Client: The target is a DUF503 domain-containing protein from the Terrabacteria group, and the binder is an antibody Fv.

Target sequence: MVETTVRAIVGLLSVDLFISDALTLKDRRRVVKSLLDRLANRHNVAVADLGPDRANQATLAVTTVANEESHVHRVLDAALRLIKSEPRAVCESSSIEII

Starting design: VH: QVQLKESGPGLVAPSQSLSITCTVSGFSLSDNEVNWVRQPPEKGLEWLGMIRSFGTTFYNSALKSRLSITKDNSKSQVFLKMNSLQTDDTARYYCAMFLYLEDTDYWGQGTLVTVSA VL: NIMMTQSPSSLAVSAGEKVTMSCKSSQSLLSITDGKYGLAWYQQKPGQSPKLLIYWASTRFSGVPDRFTGSGSGTDFTLTINSVQTEDLAVYYCHQYYDKETFGGGTKLEIK

Co-folded model of the target and the binder:
């Protein structure tokens, strides 16, 4: 049986960053805000800086919702590529979870 | 610059398994998705399946029981395995990246696989 | 899988004529969150690999001539070639990418 129902599939991308050359929390904020703004402008995602309050570290959360799982993955894969294109930061780890 | 190149056996006997390797360059598989598409001679394109950056796979439901897609990020290689080959599995097999969110796509040149007794 | 049905399966026209071909999906391709349809059109000339013409239903890929126009919504999509050229001899495939991937069966365009 095939039924058409409204589905909400939520994906969460978590990325741990090392921010090269960040000596202060102000340096950190500059890089992280730039990344979060670009993510939200380029893709239909919600974004957050999860901390910690240390100059050279950041954990970013990126989430999206769609009615098909493969589309959620497509969006979050593109978000990951954008994050990895940032020259001021190195992606130390990343993960995707479907909620 | 991104390139994809398929490498396969050329000729395979019926009932055997097919193994094709897609080698990617200019891009990392840790943030790279790869699709497999085939085209029998004089026929249309048929999507087989894909593997996402984190290893999640999706398959064409009609072929799912015979397909396995895996990868080795360190070697920049994606592997297609198809079991129980028949003569109608004769086709050109492509690997491809459908990056429509980045306003582009990439295709390999394809490799011909002939299934013949 | 989302089923993609193309029509006609083939057609022949004279150079300079307008051509319209149809692609129909078994369910809506609308990404409500993106406001766009996950639908692409490919051109495959004899002996060549497929080449992207249109994505997001109506966005022309870089370098594609203006005579190629994609349109449609929901489940019904159209590729139009306003003034067919002899080099447009090809099979045209629609491709959905919202739920996994699916290609249509193709429309073969011949020039008389």
């Amino acid at each position: 049986m095939v039924e058409t129902t409204v589905r909400a599939i939520v994906g969460l991308l978590s990325v741990d960053l090392f921010i090269s050359d960040a000596l202060t929390l102000k340096d950190r904020r500059r890089v992280v805000k730039s990344l979060l703004d670009r993510l939200a402008n380029r893709h239909n995602v919600a974004v957050a800086d999860l901390g910690p309050d240390r100059a050279n570290q950041a954990t970013l959360a990126v989430t999206t919702v769609a009615n098909e799982e493969s589309h959620v993955h497509r969006v979050l894969d593109a978000a990951l590529r954008l994050i990895k294109s940032e020259p001021r930061a190195v992606c130390e780890s990343s993960s995707i979870e479907i909620i | 610059q991104v390139q994809l190149k398929e490498s396969g056996p050329g000729l395979v006997a019926p009932s055997q398994s097919l193994s094709i390797t897609c080698t990617v360059s200019g891009f990392s598989l840790s943030d790279n998705e790869v699709n497999w598409v085939r085209q029998p001679p004089e026929k249309g394109l048929e999507w087989l399946g894909m593997i996402r950056s984190f290893g999640t796979t999706f398959y064409n439901s009609a072929l799912k029981s015979r397909l396995s897609i895996t990868k080795d990020n360190s070697k920049s290689q994606v592997f297609l395995k198809m079991n129980s080959l028949q003569t109608d599995d004769t086709a050109r097999y492509y690997c491809a990246m459908f990056l429509y969110l980045e306003d582009t796509d990439y295709w390999g040149q394809g490799t011909l696989v002939t299934v013949s007794a | 899988n989302i089923m993609m049905t193309q029509s006609p399966s083939s057609l022949a026209v004279s150079a300079g004529e307008k051509v319209t071909m149809s692609c129909k999906s078994s369910q809506s391709l609308l990404s409500i969150t993106d406001g766009k349809y996950g639908l692409a059109w490919y051109q495959q000339k004899p002996g060549q690999s497929p080449k992207l013409l249109i994505y997001w239903a109506s966005t022309r890929f870089s370098g594609v001539p203006d005579r190629f126009t994609g349109s449609g919504s929901g489940t019904d999509f159209t590729l139009t070639i306003n003034s067919v050229q002899t080099e447009d001899l090809a099979v045209y495939y629609c491709h959905q990418y919202y739920d996994k991937e699916t290609f249509g069966g193709g429309t073969k365009l011949e020039i008389k």

How does this design sit on the target?

Consultant: The structures and binding effects we discuss are all computed predictions, not measurements. H: and L: mark the binder's heavy and light chains, unprefixed residues are the target's, and numbering runs sequentially along each chain.

The antibody lies along the helix spanning Glu69 to Lys84. H:Glu33 and H:Glu102 form salt bridges with Arg81, L:Glu101 with Arg74, and H:Arg52 with Asp77. H:Phe54 rests against a patch including Leu13, Leu80 and Ile96, while the light chain also reaches Asn44, Asn67 and Glu68.

Client: What does H:S53N do?

Consultant: It is expected to reduce affinity sharply. H:Ser53, in CDR-H2, hydrogen bonds to Asp77, and with asparagine there is no reliable model of the complex. Asparagine can also donate hydrogen bonds, so its extra size may be the trouble. The starting design remains the current lead.

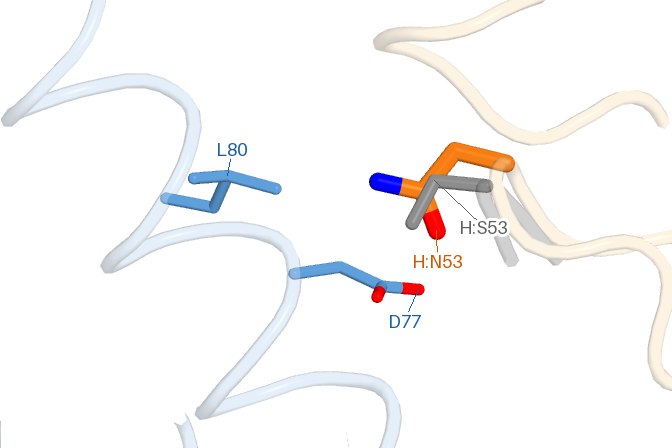
H:S53N is shown with the old side chain in gray, the new one in orange, and target residues Asp77 and Leu80 in blue. In every panel, a dashed line is a polar contact in that particular model; the text follows the consensus of the predictions, so the two can differ.

Client: And H:T56F, in the same loop?

Consultant: This candidate ranks about the same. Threonine lies against His73, and so does phenylalanine. The larger ring finds no additional partner, and the current lead keeps H:Thr56.

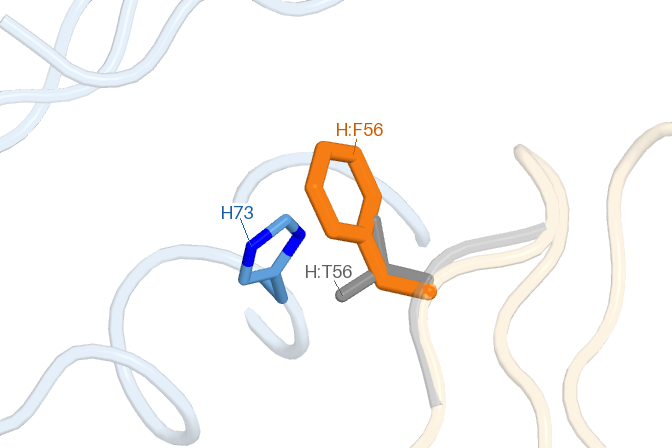
H:T56F is shown beside the target's His73.

Client: How does H:D103Q fare?

Consultant: It ranks far worse and is dropped. H:Asp103, in CDR-H3, only grazes Arg42, yet the glutamine candidate cannot be placed on the target with confidence. So slight a contact doesn't explain the result, though the aspartate might support the loop's shape or complement the target's arginines.

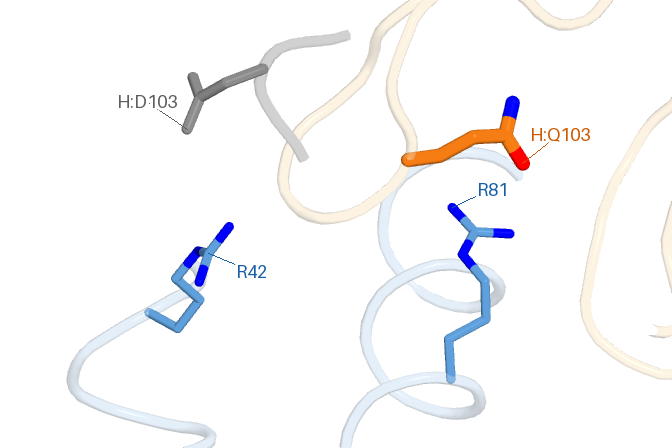
H:D103Q is laid onto the earlier design's pose, with the target's Arg42 and Arg81.

Client: What about H:E33D?

Consultant: The predicted effect is strongly negative. H:Glu33, in CDR-H1, pairs with Arg81 while sitting near the like-charged Asp77. Aspartate leaves the binding arrangement uncertain. It keeps the charge but is one carbon shorter, which suggests that reach matters here. Glutamate stays.

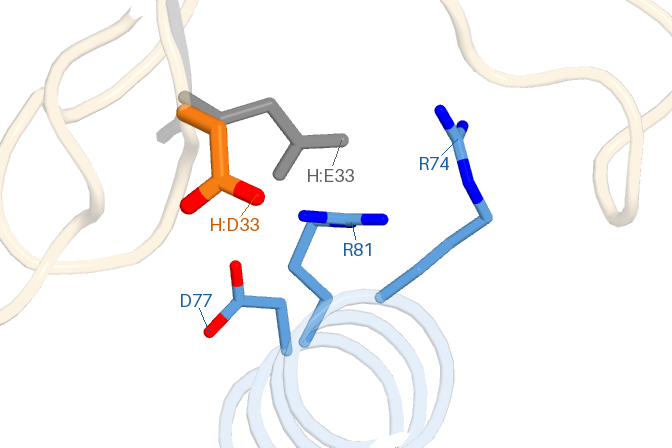
H:E33D is overlaid on the earlier design's pose, near the target's Arg74, Asp77 and Arg81.

Client: What happens with H:F27P?

Consultant: This mutation is expected to enhance affinity, and the candidate becomes the current lead. Neither phenylalanine nor proline makes a lasting target contact from this CDR-H1 position, but nearby H:Asp31 gains a salt bridge with Lys84. Proline restricts the backbone, so it may act indirectly, holding the loop in a shape that suits that pairing.

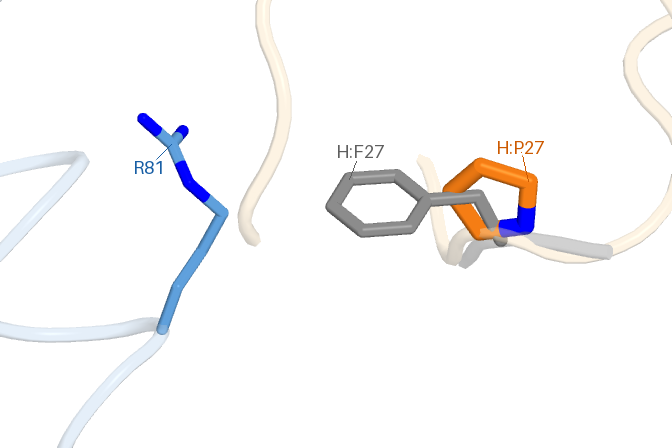
H:F27P is shown with the target's Arg81.

Client: How about H:L101W?

Consultant: It ranks far below the current lead, so leucine is kept. H:Leu101, in CDR-H3, nestles against Arg74, Val75 and Ala78 and makes a backbone hydrogen bond to Arg42. No dependable pose emerges with tryptophan. Its double ring is probably too bulky for a spot that fits leucine.

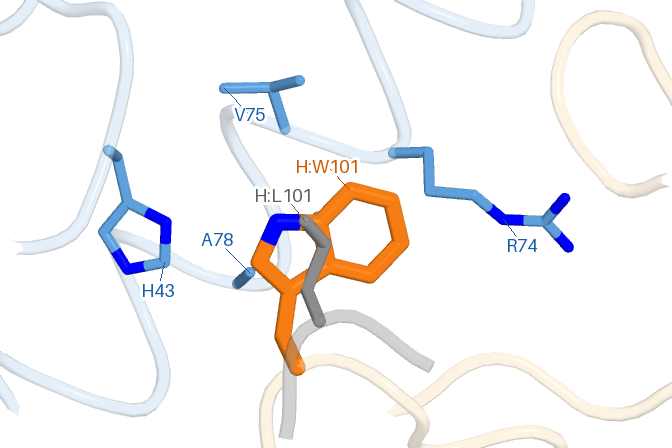
H:L101W is shown among the target's His43, Arg74, Val75 and Ala78.

Client: On the light chain, what does L:S31D do?

Consultant: Its predicted effect is negative, and it is set aside. In the current lead, L:Ser31 of CDR-L1 only brushes His71. Aspartate presses against that histidine, but L:Asp34 loses its hydrogen bond to it. Two acids so close together may disturb each other. H:Arg52 picks up a hydrogen bond to the Ser70 backbone, apparently without making up the difference.

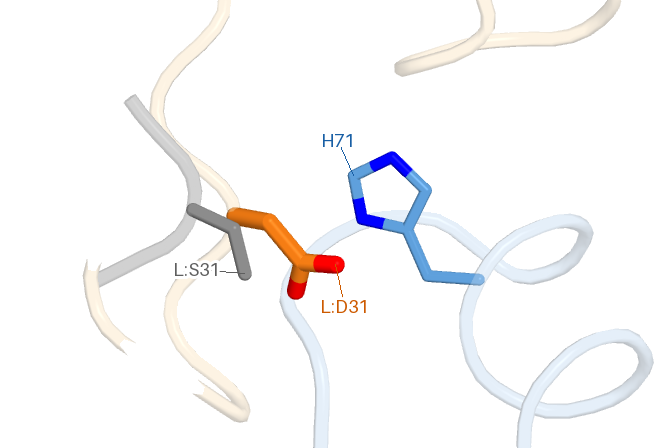
L:S31D is shown next to the target's His71.

Client: What is the prediction for H:D31T?

Consultant: Affinity is expected to be greatly reduced. H:Asp31 lies against Leu80, Arg81 and Lys84, with a backbone hydrogen bond to Arg81 and the salt bridge to Lys84. The threonine candidate has no trustworthy pose. A neutral, branched side chain cannot form that bridge and may fit less well, so aspartate remains.

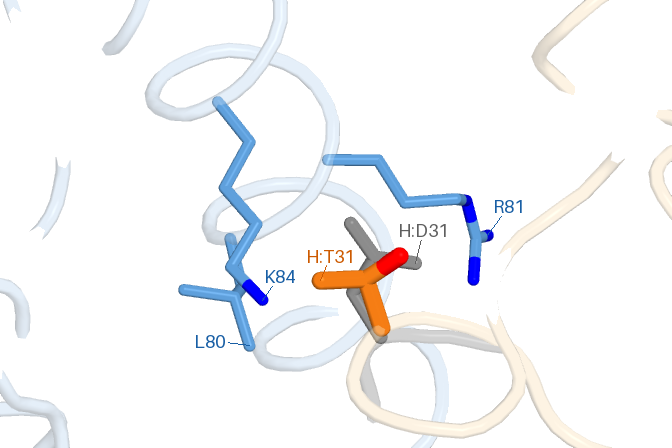
H:D31T is laid onto the earlier design's pose, beside the target's Leu80, Arg81 and Lys84.

Client: And H:Y100T?

Consultant: That candidate ranks much worse and isn't carried forward. H:Tyr100 has only a glancing contact with Arg74, and threonine has no persistent target contact at all. Arg74 also loses its backbone hydrogen bond with H:Phe98 and gains one with L:Tyr97. These shifts hardly explain so large an effect; perhaps the ring braces CDR-H3.

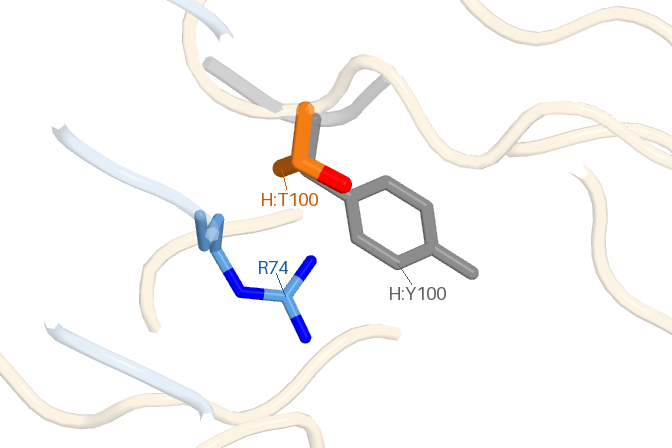
H:Y100T is shown with the target's Arg74.

Client: What does H:E33Y give?

Consultant: A strongly negative predicted effect, leaving the current lead unchanged. Tyrosine removes the charge that pairs with Arg81, and the complex is no longer confidently modelled. Since both a shorter acid and a neutral ring do poorly, this position seems to need glutamate's charge and length together.

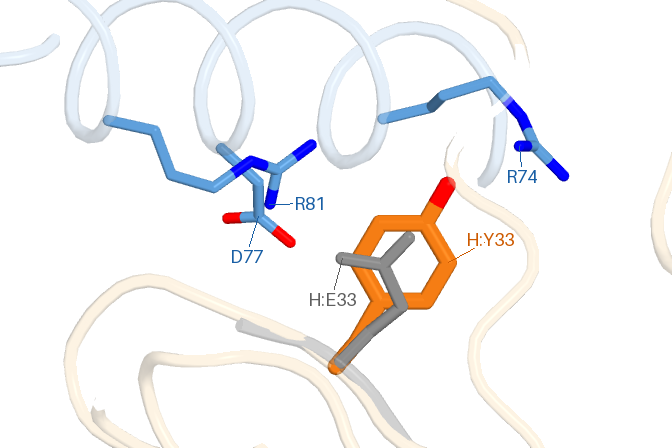
H:E33Y is overlaid on the earlier design's pose, with the target's Arg74, Asp77 and Arg81.

Client: How does H:R52F compare?

Consultant: It ranks better, and joins H:F27P in the current lead. H:Arg52, in CDR-H2, touches His73 and Arg74 and forms a salt bridge with Asp77, but it also puts a positive charge beside Arg74. Phenylalanine spreads across Ser70, His73, Arg74 and Asp77. H:Ser53 gains a backbone hydrogen bond to Asp77, while H:Phe98 loses its own to Arg74. Broader packing and relief from repulsion plausibly outweigh the losses.

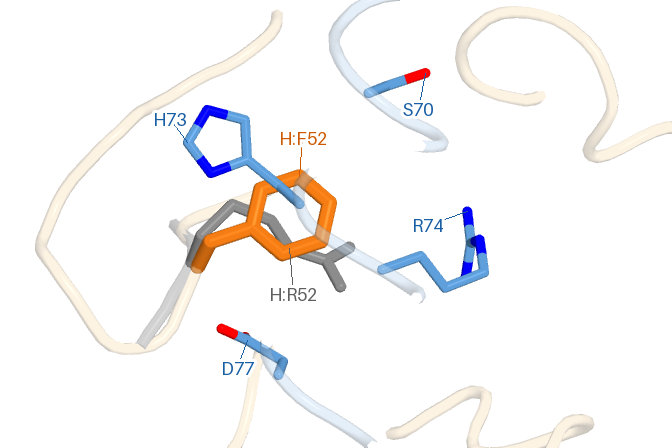
H:R52F is shown against the target's Ser70, His73, Arg74 and Asp77.

Client: What about H:E102L?

Consultant: It is expected to reduce affinity substantially, so H:Glu102 stays. Leucine still touches Arg81 from CDR-H3, but the salt bridge is gone, and the one between H:Asp31 and Lys84 disappears too. Nonpolar contact seems a poor substitute for charge pairing at this basic end of the helix.

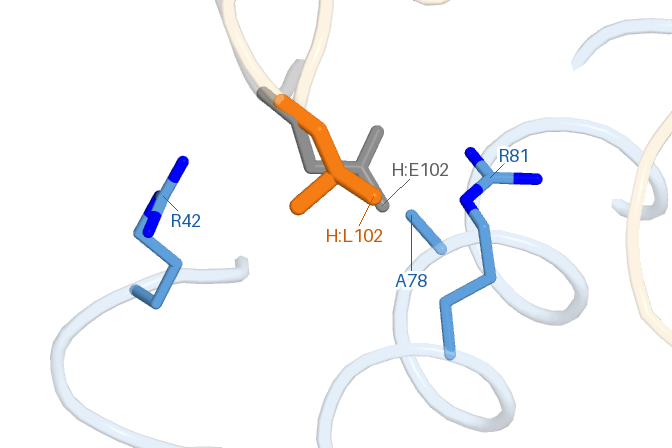
H:E102L is shown with the target's Arg42, Ala78 and Arg81.

Client: And H:F58S together with H:E102I?

Consultant: The pair ranks far worse, and neither is kept. H:Phe58, in CDR-H2, covers Glu69, Ser70 and His73, while H:Glu102 pairs with Arg81. With serine and isoleucine, the antibody's placement is unresolved. Losing the ring, the charge or both could be responsible, and this candidate can't separate them.

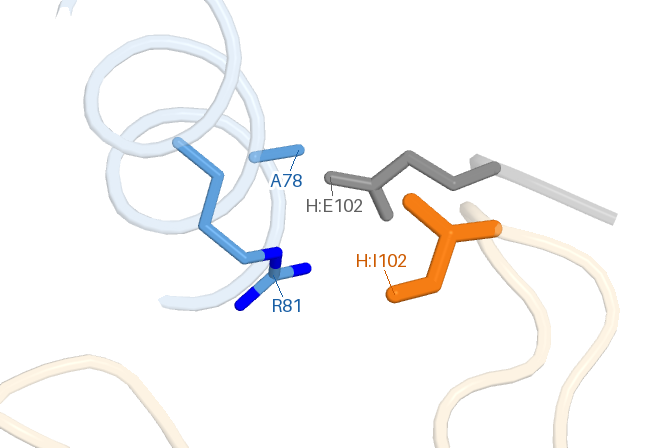
H:E102I is shown near the target's Ala78 and Arg81.

Client: What happens with H:F52N?

Consultant: The predicted effect is large and negative. Asparagine hydrogen bonds to His73 but gives up the ring's packing from Ser70 to Asp77. H:Glu33 also loses its bridge to Arg81, and H:Phe54 its contact with Leu13. Asparagine is neutral too, so simply removing arginine's charge appears insufficient; the position probably needs a broad surface. Phenylalanine is retained.

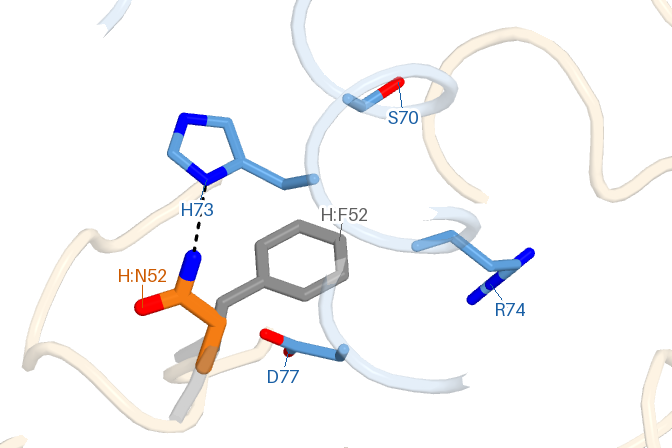
H:F52N is shown beside the target's Ser70, His73, Arg74 and Asp77.

Client: How do H:T104R and L:D99S fare together?

Consultant: They are expected to enhance affinity, and both enter the current lead. In CDR-L3, L:Asp99 sits against Glu68, acid beside acid. Serine keeps the contact and replaces the like-charge pairing with a hydrogen bond. In CDR-H3, H:Thr104 has no consistent target contact, whereas arginine comes near Arg81, normally an unfavorable pairing. Meanwhile H:Glu102 gains packing against Arg81. The serine is easier to rationalize, but neither mutation appears alone, so neither can take the credit.

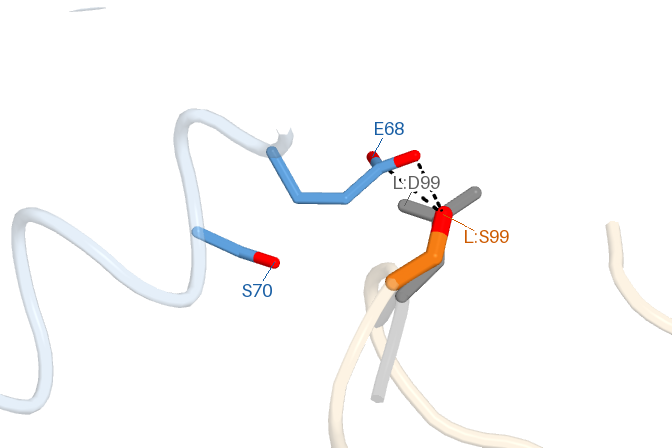
L:D99S is shown with the target's Glu68 and Ser70.

Client: Which design is best overall?

Consultant: The one carrying H:F27P, H:R52F, H:T104R and L:D99S. It ranks far better than the start, and its interface is predicted with confidence.

Final design: VH: QVQLKESGPGLVAPSQSLSITCTVSGPSLSDNEVNWVRQPPEKGLEWLGMIFSFGTTFYNSALKSRLSITKDNSKSQVFLKMNSLQTDDTARYYCAMFLYLEDRDYWGQGTLVTVSA VL: NIMMTQSPSSLAVSAGEKVTMSCKSSQSLLSITDGKYGLAWYQQKPGQSPKLLIYWASTRFSGVPDRFTGSGSGTDFTLTINSVQTEDLAVYYCHQYYSKETFGGGTKLEIK

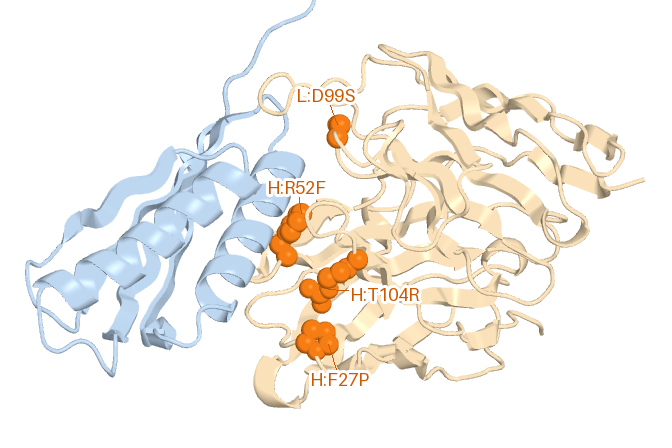
The whole final complex is shown with the target in pale blue, the binder in pale orange, and side chains that differ from the start as orange spheres.

Client: So what does this target want from a binder?

Consultant: The predictions favor acids facing Arg81 and Lys84, namely H:Asp31, H:Glu33 and H:Glu102. Along the middle of the helix they favor the neutral aromatic H:Phe52, the small hydrogen bond donor H:Ser53 and the medium-sized hydrophobic H:Leu101. H:Phe54, H:Phe58, L:Tyr98 and the salt bridge from L:Glu101 to Arg74 also carry the modelled interface, though none is varied alone.

They also favor H:Pro27, H:Tyr100 and H:Asp103, which make little or no contact and may shape the loops. Neutral, polar L:Ser99 beside Glu68 is favored in combination with H:Arg104.

They argue against enlarging H:Ser53 or H:Leu101, shortening H:Glu33, neutralizing the acids facing Arg81 and Lys84, adding an acid in place of L:Ser31, or trading the H:Phe52 ring for a small polar side chain.